Q: The target is 2-amino-4-hydroxy-6-hydroxymethyldihydropteridine pyrophosphokinase from Desulfovibrionales.

Its sequence is: MGDGPVHLAEARAAVTALPGVGVAAMSSVYRTEPQGRKDQPWFANQVLALDCDGMTADALLGALLRIETELGRVRDPADRFGPRVIDLDLLLFGDEVRTAPCLTLPHPRMIERAFVLVPLCEIAPDLILPSGRSVKDLARALPHSVEGDRIFQ

The starting minibinder is: MRVIILIGDFDMAKFEPFFEAAERAPEEGVDAFKEAYSRGEMSEDDFKDFKDQFYRWLLVNAPDRDEAYRQAFARRFDEIFAARQ

Here is the predicted structure of the unmutated complex.
């Protein structure tokens, strides 16, 4: 529960086991500094590129949310570091543009987050968003630094 | 179809009081957040994060409700945001 890398690996395994899902690429696991309690472990983030057959964005989102539930959104009052959960965020689904609150594509906050853009650039440096903007240019414009697997923003 | 996802850690600690209230009634969780946001205790980023986490919380904790139910809360969050602007 409080070990981010173990939870991340479990989530990754569950995603890659979904029917009709192939893994095209995986970024390195990157880490970001906790904002509140500084003595807790750094947050782990990883971007996956998948090939999905016969699945809509809505169906994939549903499957991702079920995996989140199965991995436990259970609070433990005794947890010294407070509750940490795994989020599985759908960032892009082909070239689809969706504006529904329950399913916005591209993910509305991805271009503001170095912990998204850095690993995404690692595995898809030439990616152009539906807006026409280059992921590489977006990462360059966003103030941040990277030291090894650590991202500072 | 090529798909990009993020797998990431998220810290729920700052939202605990609001989810504790939501366990009594979802509306109470939203009301508690609204009060904290109105007092300037939550940033705009916190607002966006809580709105997202609350939607996920509804999926887990009110699984027999439909999407219209969840979207009613999304609209309420939008009203709270607009009222502070």
């Amino acid at each position: 529960m409080g070990d981010g890398p173990v939870h991340l690996a479990e989530a990754r395994a569950a995603v890659t086991a979904l029917p009709g899902v192939g893994v095209a690429a995986m970024s390195s696991v990157y880490r970001t500094e906790p904002q509140g309690r500084k003595d807790q472990p750094w947050f782990a983030n990883q971007v996956l590129a998948l090939d999905c057959d016969g699945m809509t964005a809505d169906a994939l989102l549903g499957a991702l949310l079920r995996i989140e539930t199965e991995l436990g959104r259970v609070r433990d009052p005794a947890d010294r570091f407070g509750p940490r959960v795994i989020d599985l965020d759908l960032l892009l689904f082909g070239d689809e543009v969706r504006t529904a609150p329950c399913l916005t594509l591209p993910h509305p906050r991805m271009i503001e987050r170095a912990f998204v853009l850095v690993p995404l650039c690692e595995i898809a440096p030439d990616l152009i968003l539906p807006s026409g903007r280059s992921v590489k240019d977006l990462a360059r414009a966003l103030p941040h630094s990277v030291e090894g697997d650590r991202i500072f923003q | 179809m090529r798909v990009i996802i993020l797998i990431g850690d998220f810290d729920m600690a700052k939202f605990e009081p609001f989810f504790e209230a939501a366990e009594r009634a979802p509306e109470e969780g939203v009301d508690a957040f609204k009060e904290a946001y109105s007092r300037g205790e939550m940033s705009e980023d916190d607002f966006k994060d809580f709105k997202d986490q609350f939607y996920r919380w509804l999926l887990v904790n009110a699984p027999d409700r439909d999407e219209a139910y969840r979207q009613a809360f999304a609209r309420r969050f939008d009203e709270i945001f607009a009222a502070r602007q």

A: All structures here are computed, and their effects on binding are predicted rather than measured.

Q: What does V3L+I7N do to the binder in the first trial?

A: Both positions lie in the binder's strand. Val3 touches target Cys52, Leu60 and Phe93, while Ile7 sits among target Leu8, Ala11, Arg12, Leu48 and Leu88. The variant ranks lower, so the start remains the parent, the design on which edits are made. Binder Leu3 takes over the contacts of Ile4, and Asn7 takes the backbone bond of Gly8. The strand appears to slip by a residue, perhaps because asparagine suits the greasy pocket poorly.

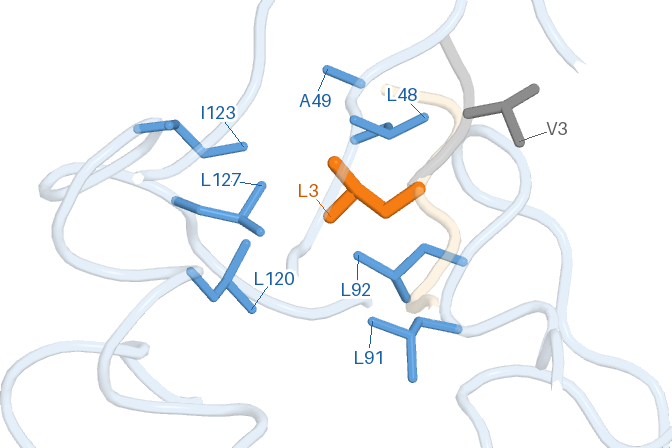
V3L is shown near target Ala49, Leu91 and Leu92, with the old side chain gray, the new one orange and target residues blue. The close-ups each come from a single predicted structure, whose polar contacts are dashed; a bond that most other predictions lack is treated as absent in the text.

Q: What about I7V+F19D?

A: Binder Ile7 fills that pocket, while Phe19, in the first helix, has no lasting target contact. Predicted binding is reduced. Val7 keeps the target leucines and adds Ile86, but no longer reaches Ala11 or Arg12. The pocket may be underfilled, though Asp19 could also unsettle the binder's fold.

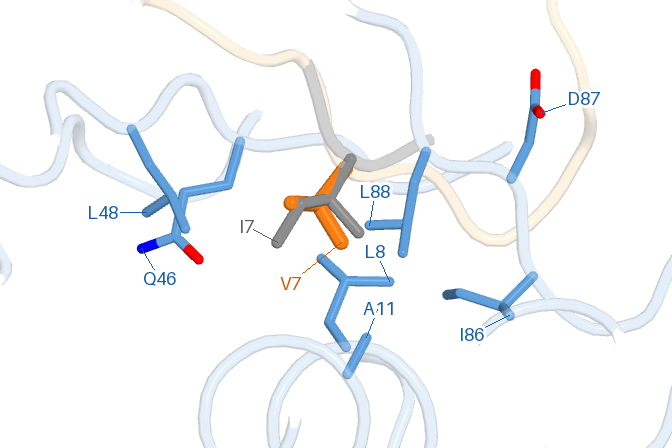
I7V is shown among target Leu8, Ala11, Leu48 and Leu88.

Q: How does L6H+E16Y fare?

A: Binder Leu6, in the strand, touches target Asn45, Leu91, Phe115 and Val116, and Glu16, in the first helix, meets target Pro83. The modelled interface improves greatly, and this becomes the parent. His6 retains the nonpolar neighbors while hydrogen bonding to target Asn45 and Asp89, and Tyr16 rests against target Gly82. Histidine plausibly suits a partly polar pocket, but neither edit is tested alone.

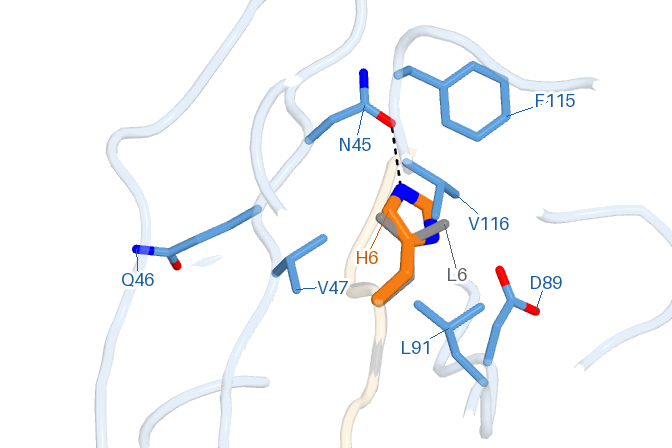
L6H is shown with target Asn45, Asp89, Leu91 and Phe115.

Q: What happens with G8I+K48Y?

A: Binder Gly8 makes a backbone bond to target Asp87. Lys48, in the third helix, touches target Arg109 and forms a salt bridge with Glu112. The pair is computed to be strongly unfavorable. Ile8 presses against target Phe43, Asn45 and Phe115, binder His6 loses its side-chain bond to target Asp89, and Tyr48 gives up the salt bridge. Crowding and lost charge pairing may both contribute.

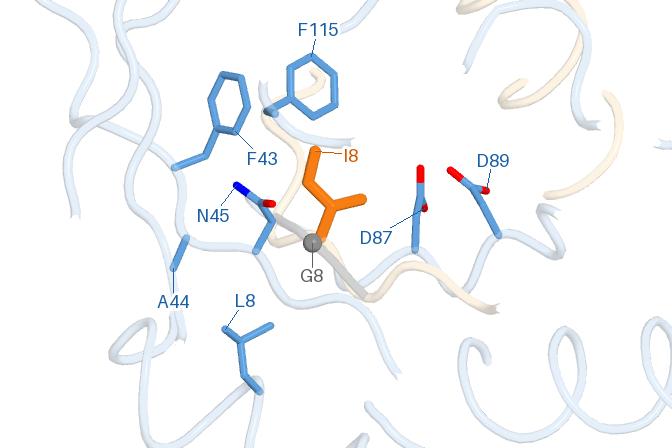
G8I is shown beside target Phe43, Asn45, Asp87 and Phe115.

Q: And D9N+R56E?

A: Binder Asp9, in the strand, touches target Phe43, bonds to the Ala44 backbone and pairs with Arg84. Binder Arg56, in the third helix, forms salt bridges with target Glu68 and Asp89. The modelled interface deteriorates. Asn9 loses only its salt bridge, while Glu56 faces target Glu68, Asp87 and Asp89, which probably repel it.

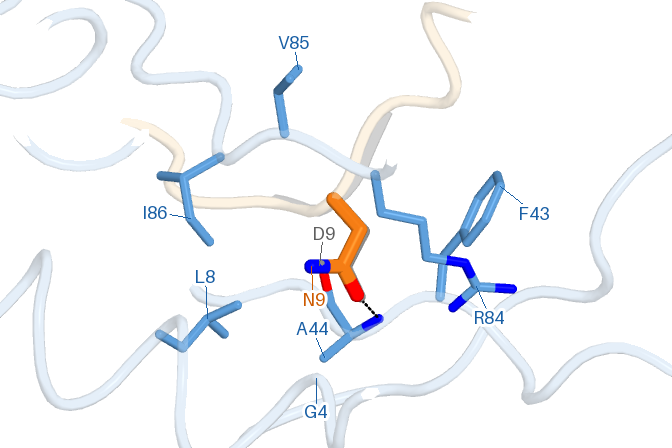
D9N is shown with target Phe43, Ala44 and Arg84.

Q: What comes of D9P+D11I?

A: Binder Asp9 holds target Ala44 and Arg84, and Asp11, in the following loop, touches target Phe43. This variant ranks far lower. Both new residues contact Phe43, but Pro9 loses the other links, and binder Phe10 loses its backbone bond to target Val85. Proline has no backbone NH to donate, so it likely interrupts strand pairing.

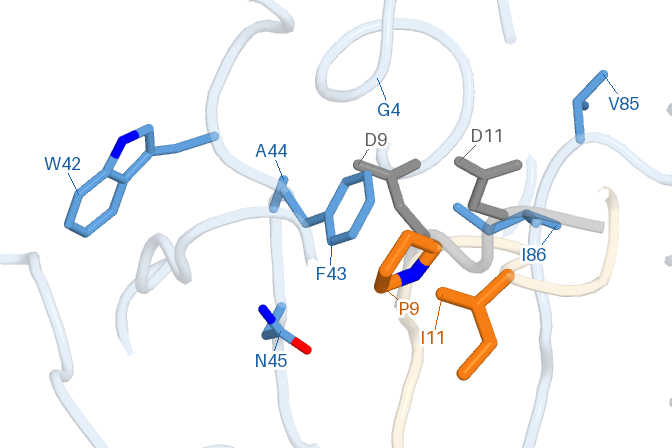
D9P+D11I is shown near target Phe43, Ala44 and Val85.

Q: How does I7F+G8N compare with the parent?

A: Binder Ile7 occupies the leucine-lined pocket, and Gly8 meets target Asp87 through its backbone. Predicted binding is reduced. Phe7 keeps the pocket contacts and also reaches target Val15, while Asn8 touches target Asn45. As with Ile8, the His6 side chain loses its bond to target Asp89, hinting that a side chain at position 8 disturbs this site. Phe7 may share the blame.

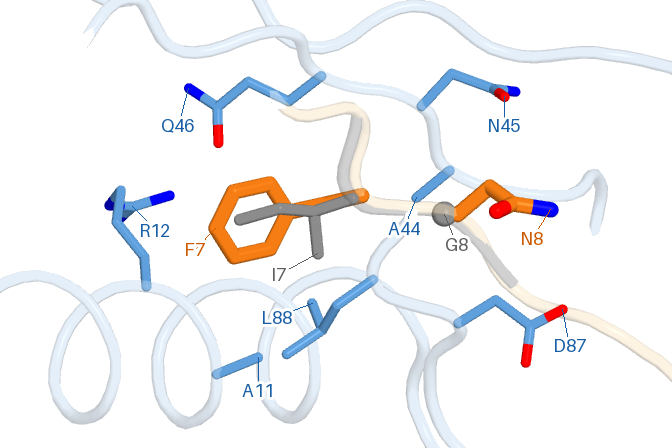
I7F+G8N is shown with target Ala11, Arg12, Asn45 and Asp87.

Q: What does D9R+D49T do?

A: Both binder aspartates pair with target arginines: Asp9 with Arg84, and Asp49, in the third helix, with Arg109 and Arg113. The change is computed to be unfavorable. Arg9 keeps only target Phe43, and Thr49 hydrogen bonds to Arg109. Binder Asp45 gains a salt bridge to Arg109, apparently too little to replace the lost pairings.

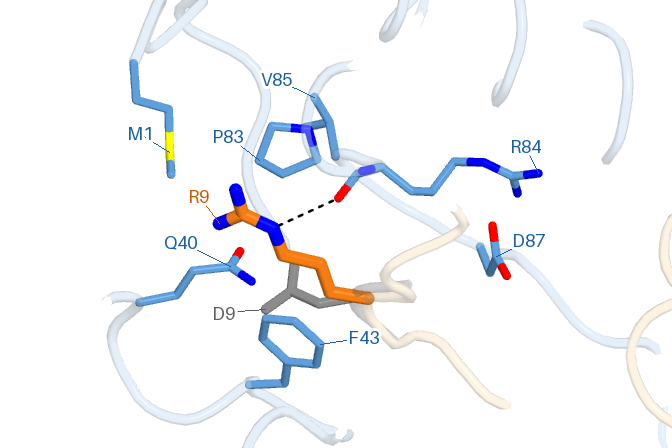
D9R is shown near target Phe43, Pro83 and Arg84.

Q: What is the result of I4K+Y16P?

A: Binder Ile4, in the strand, touches target Ala49, Leu91, Leu92 and Leu120, and Tyr16 touches target Gly82. Predicted binding is essentially unchanged, and the parent stays. Lys4 keeps the same contacts, presumably using its long hydrocarbon stem. Pro16 meets target Phe81, as do binder Phe19 and Glu23. Both edits may be tolerated, or their effects may cancel.

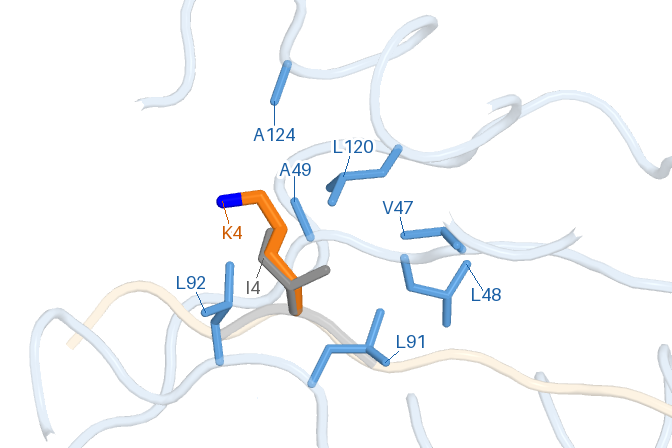
I4K is shown among target Ala49, Leu91, Leu92 and Leu120.

Q: And Y55E+R56K?

A: In the binder's third helix, Tyr55 lies against target Pro101 and Cys102, while Arg56 touches target Leu65 and bridges Glu68 and Asp89. The modelled interface deteriorates sharply. Glu55 finds no stable partner. Lys56 pairs with target Glu68 and Asp87 but leaves Leu65 and Asp89. Positive charge survives, so the cost probably lies in the missing ring, arginine's particular reach, or both.

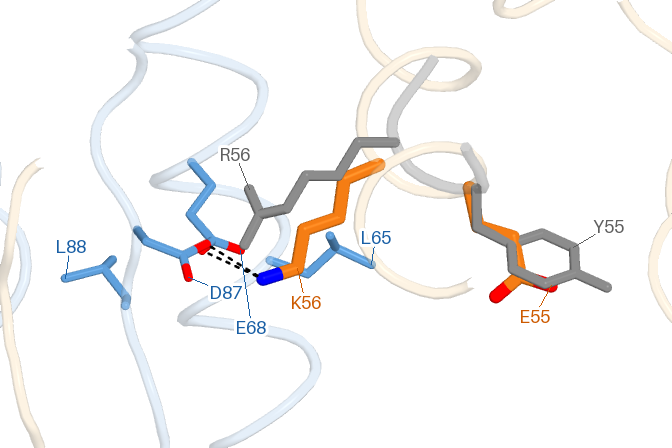
Y55E+R56K is shown near target Leu65, Glu68 and Asp87, with the old binder overlaid on the new pose.

Q: How about H6K+A74I?

A: Binder His6 hydrogen bonds to target Asn45 and Asp89, and Ala74, in the fourth helix, touches target Pro101. The design ranks far lower. Lys6 keeps the Asn45 bond and gains a salt bridge to Asp89, but loses target Val116. Ile74 loses Pro101, and binder Tyr55 also leaves that target loop. Burying a charge may cost more than the bridge returns, and bulk at 74 may dislodge the loop contacts.

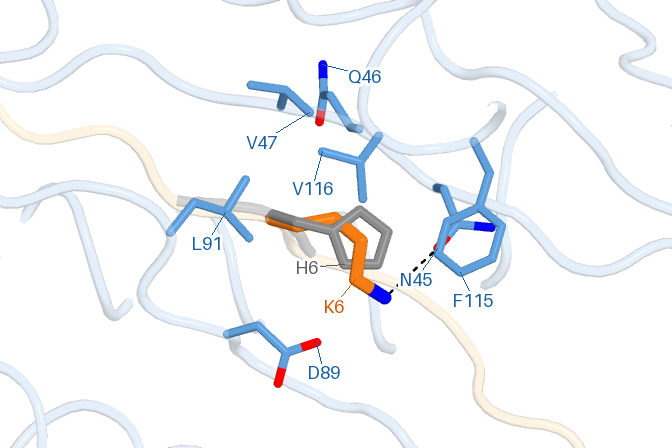
H6K is shown with target Asn45, Asp89, Phe115 and Val116.

Q: What follows from M1Y+R56I?

A: Binder Met1 starts the strand against target Phe93 and Gly94, and Arg56 pairs with the target's acidic patch. Predicted binding is greatly reduced. Tyr1 keeps Phe93 but loses Gly94. Ile56 touches target Leu65 and Glu68, yet cannot form salt bridges. Their loss is a likely cause, although the edits are not separated.

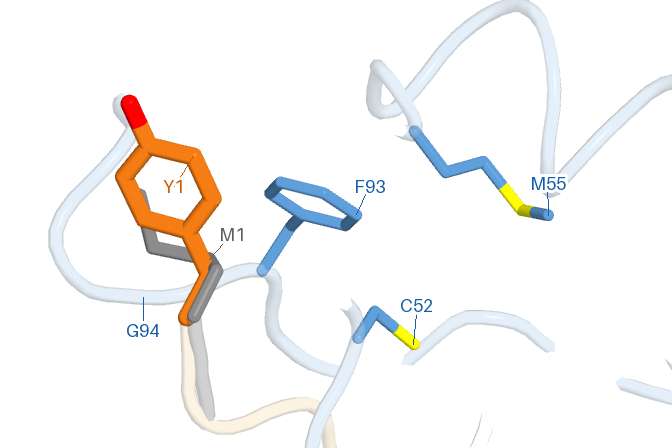
M1Y is shown beside target Cys52, Phe93 and Gly94.

Q: What about F10V+R56D?

A: Binder Phe10 ends the strand against target Val85 and Asp87, and Arg56 bridges target Glu68 and Asp89. This combination is computed to be highly unfavorable. Val10 keeps the same partners, whereas Asp56 loses the bridges and puts negative charge near Glu68. Binder Gln53 also loses its bond to target Asp87. The contacts point toward the charge reversal without proving it responsible.

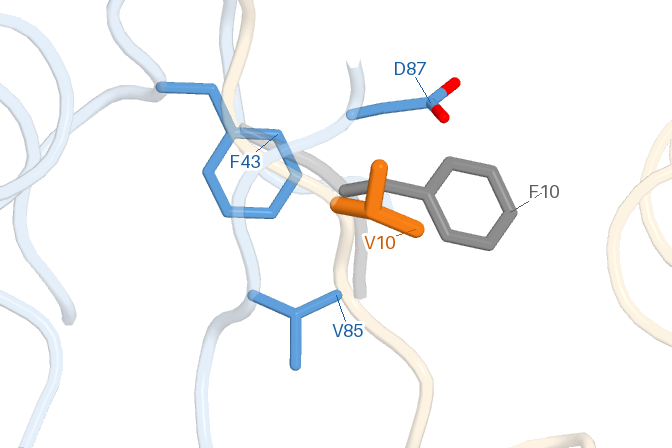
F10V is shown with target Phe43, Val85 and Asp87.

Q: How does Y16R+Y55F fare?

A: Binder Tyr16 touches target Gly82, and Tyr55 touches target Pro101 and Cys102. The variant ranks higher and becomes the parent. Arg16 forms a salt bridge with target Asp79, lies against Phe81 and bonds to its backbone. Binder Met12 also gains a backbone bond to target Gly82. Phe55 keeps tyrosine's partners, so a closer grip on the Asp79 loop is the likelier explanation, though both edits could matter.

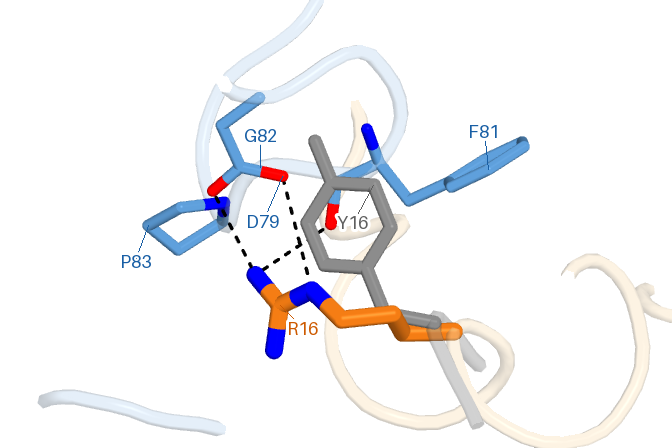
Y16R is shown beside target Asp79, Phe81, Gly82 and Pro83.

Q: What happens with I5Y+A74L?

A: Binder Ile5, in the strand, sits among target Val15, Leu48, Leu50, Leu64 and Leu90, and Ala74 touches target Pro101. The modelled interface deteriorates. Tyr5 gains target Leu88 but loses Leu64 and Leu90, while Leu74 retains Pro101. A large ring with a polar tip may fit this aliphatic pocket less well.

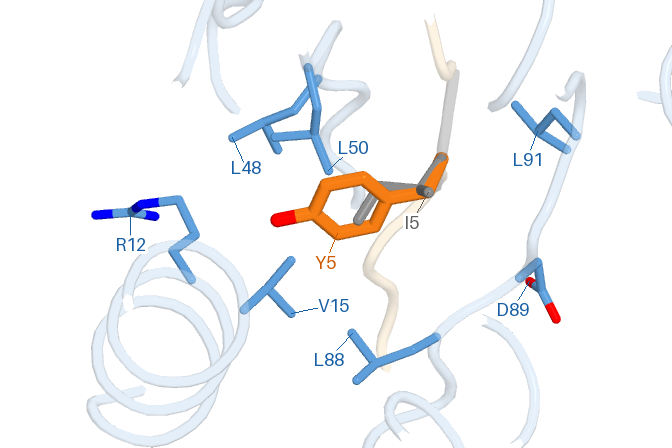
I5Y is shown among target Val15, Leu48, Leu50 and Leu88.

Q: And Q53E+R56W?

A: Binder Gln53, in the third helix, hydrogen bonds to target Asp87. In this parent, Arg56 bonds to the target Leu88 backbone as well as bridging Glu68 and Asp89. Predicted binding is sharply reduced. Trp56 contacts target Leu61, Leu64 and Leu65 but makes none of the polar links, and Glu53 sits near target Glu68 and Asp87. Extra nonpolar contact seemingly cannot offset the charge mismatch.

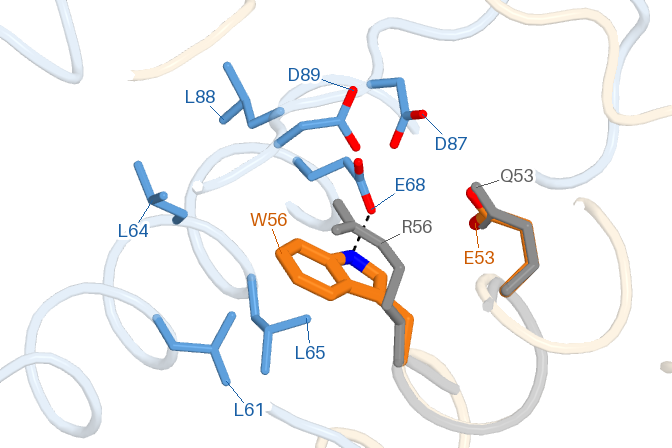
Q53E+R56W is shown with target Leu65, Glu68, Asp87 and Asp89.

Q: What does D11S+Q53Y do?

A: Binder Asp11 touches target Phe43 and Pro83, and Gln53 bonds to target Asp87. The variant ranks lower. Ser11 only grazes those neighbors, while Tyr53 still bonds to Asp87. Binder Met12 loses its backbone bond to target Gly82, so a looser loop may be involved, but the contacts do not settle the cause.

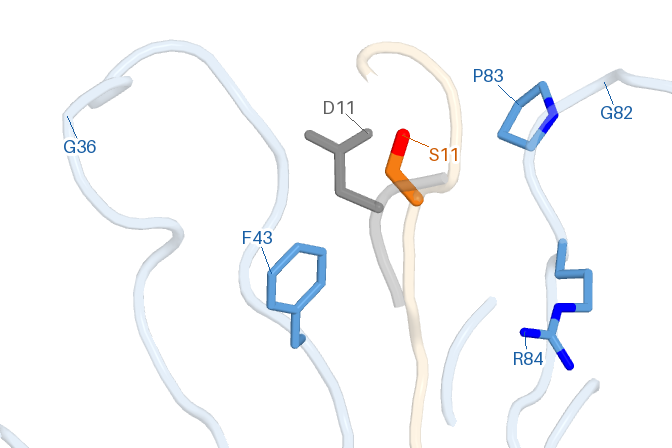
D11S is shown near target Phe43, Gly82 and Pro83.

Q: Which design ranks highest overall?

A: The one carrying L6H+E16R+Y55F relative to the start. It ranks far higher than the start, and its interface is predicted with confidence.

Its sequence is: MRVIIHIGDFDMAKFRPFFEAAERAPEEGVDAFKEAYSRGEMSEDDFKDFKDQFFRWLLVNAPDRDEAYRQAFARRFDEIFAARQ

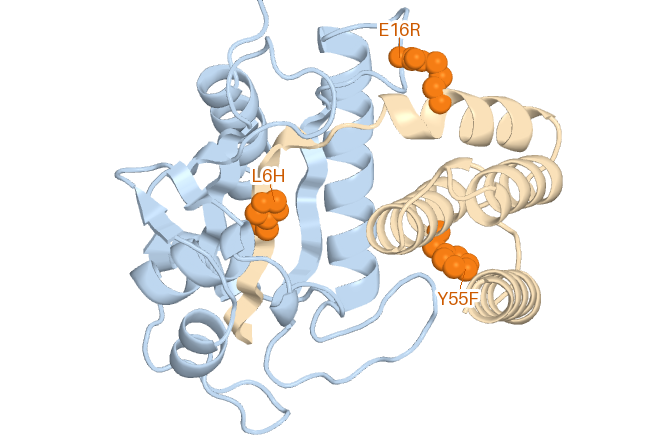
The whole final complex is shown with the target pale blue, the binder pale orange and the side chains that differ from the start as orange spheres.

Q: What does this target want from a binder?

A: The predictions favor a strand, binder residues 1 to 10, whose backbone pairs with target strands on both sides. Along it they favor aliphatic side chains at 3, 5 and 7, histidine at 6 beside target Asn45 and Asp89, glycine at 8, and aspartate at 9 facing target Arg84. Position 4 appears to accept lysine as well as isoleucine.

In the binder's helices, they favor arginine at 16 for target Asp79, aspartate at 49 for target Arg109 and Arg113, a neutral hydrogen bond donor such as glutamine at 53, and an aromatic ring at 55. Arginine at 56, facing target Glu68 and Asp89, has the most consistent support, since every variant replacing it ranks lower.

They disfavor proline at 9, side chains at 8, polar groups in the pockets around 5 and 7, and acids at 53 or 56. Because all edits come in pairs, each preference for a single position remains an inference.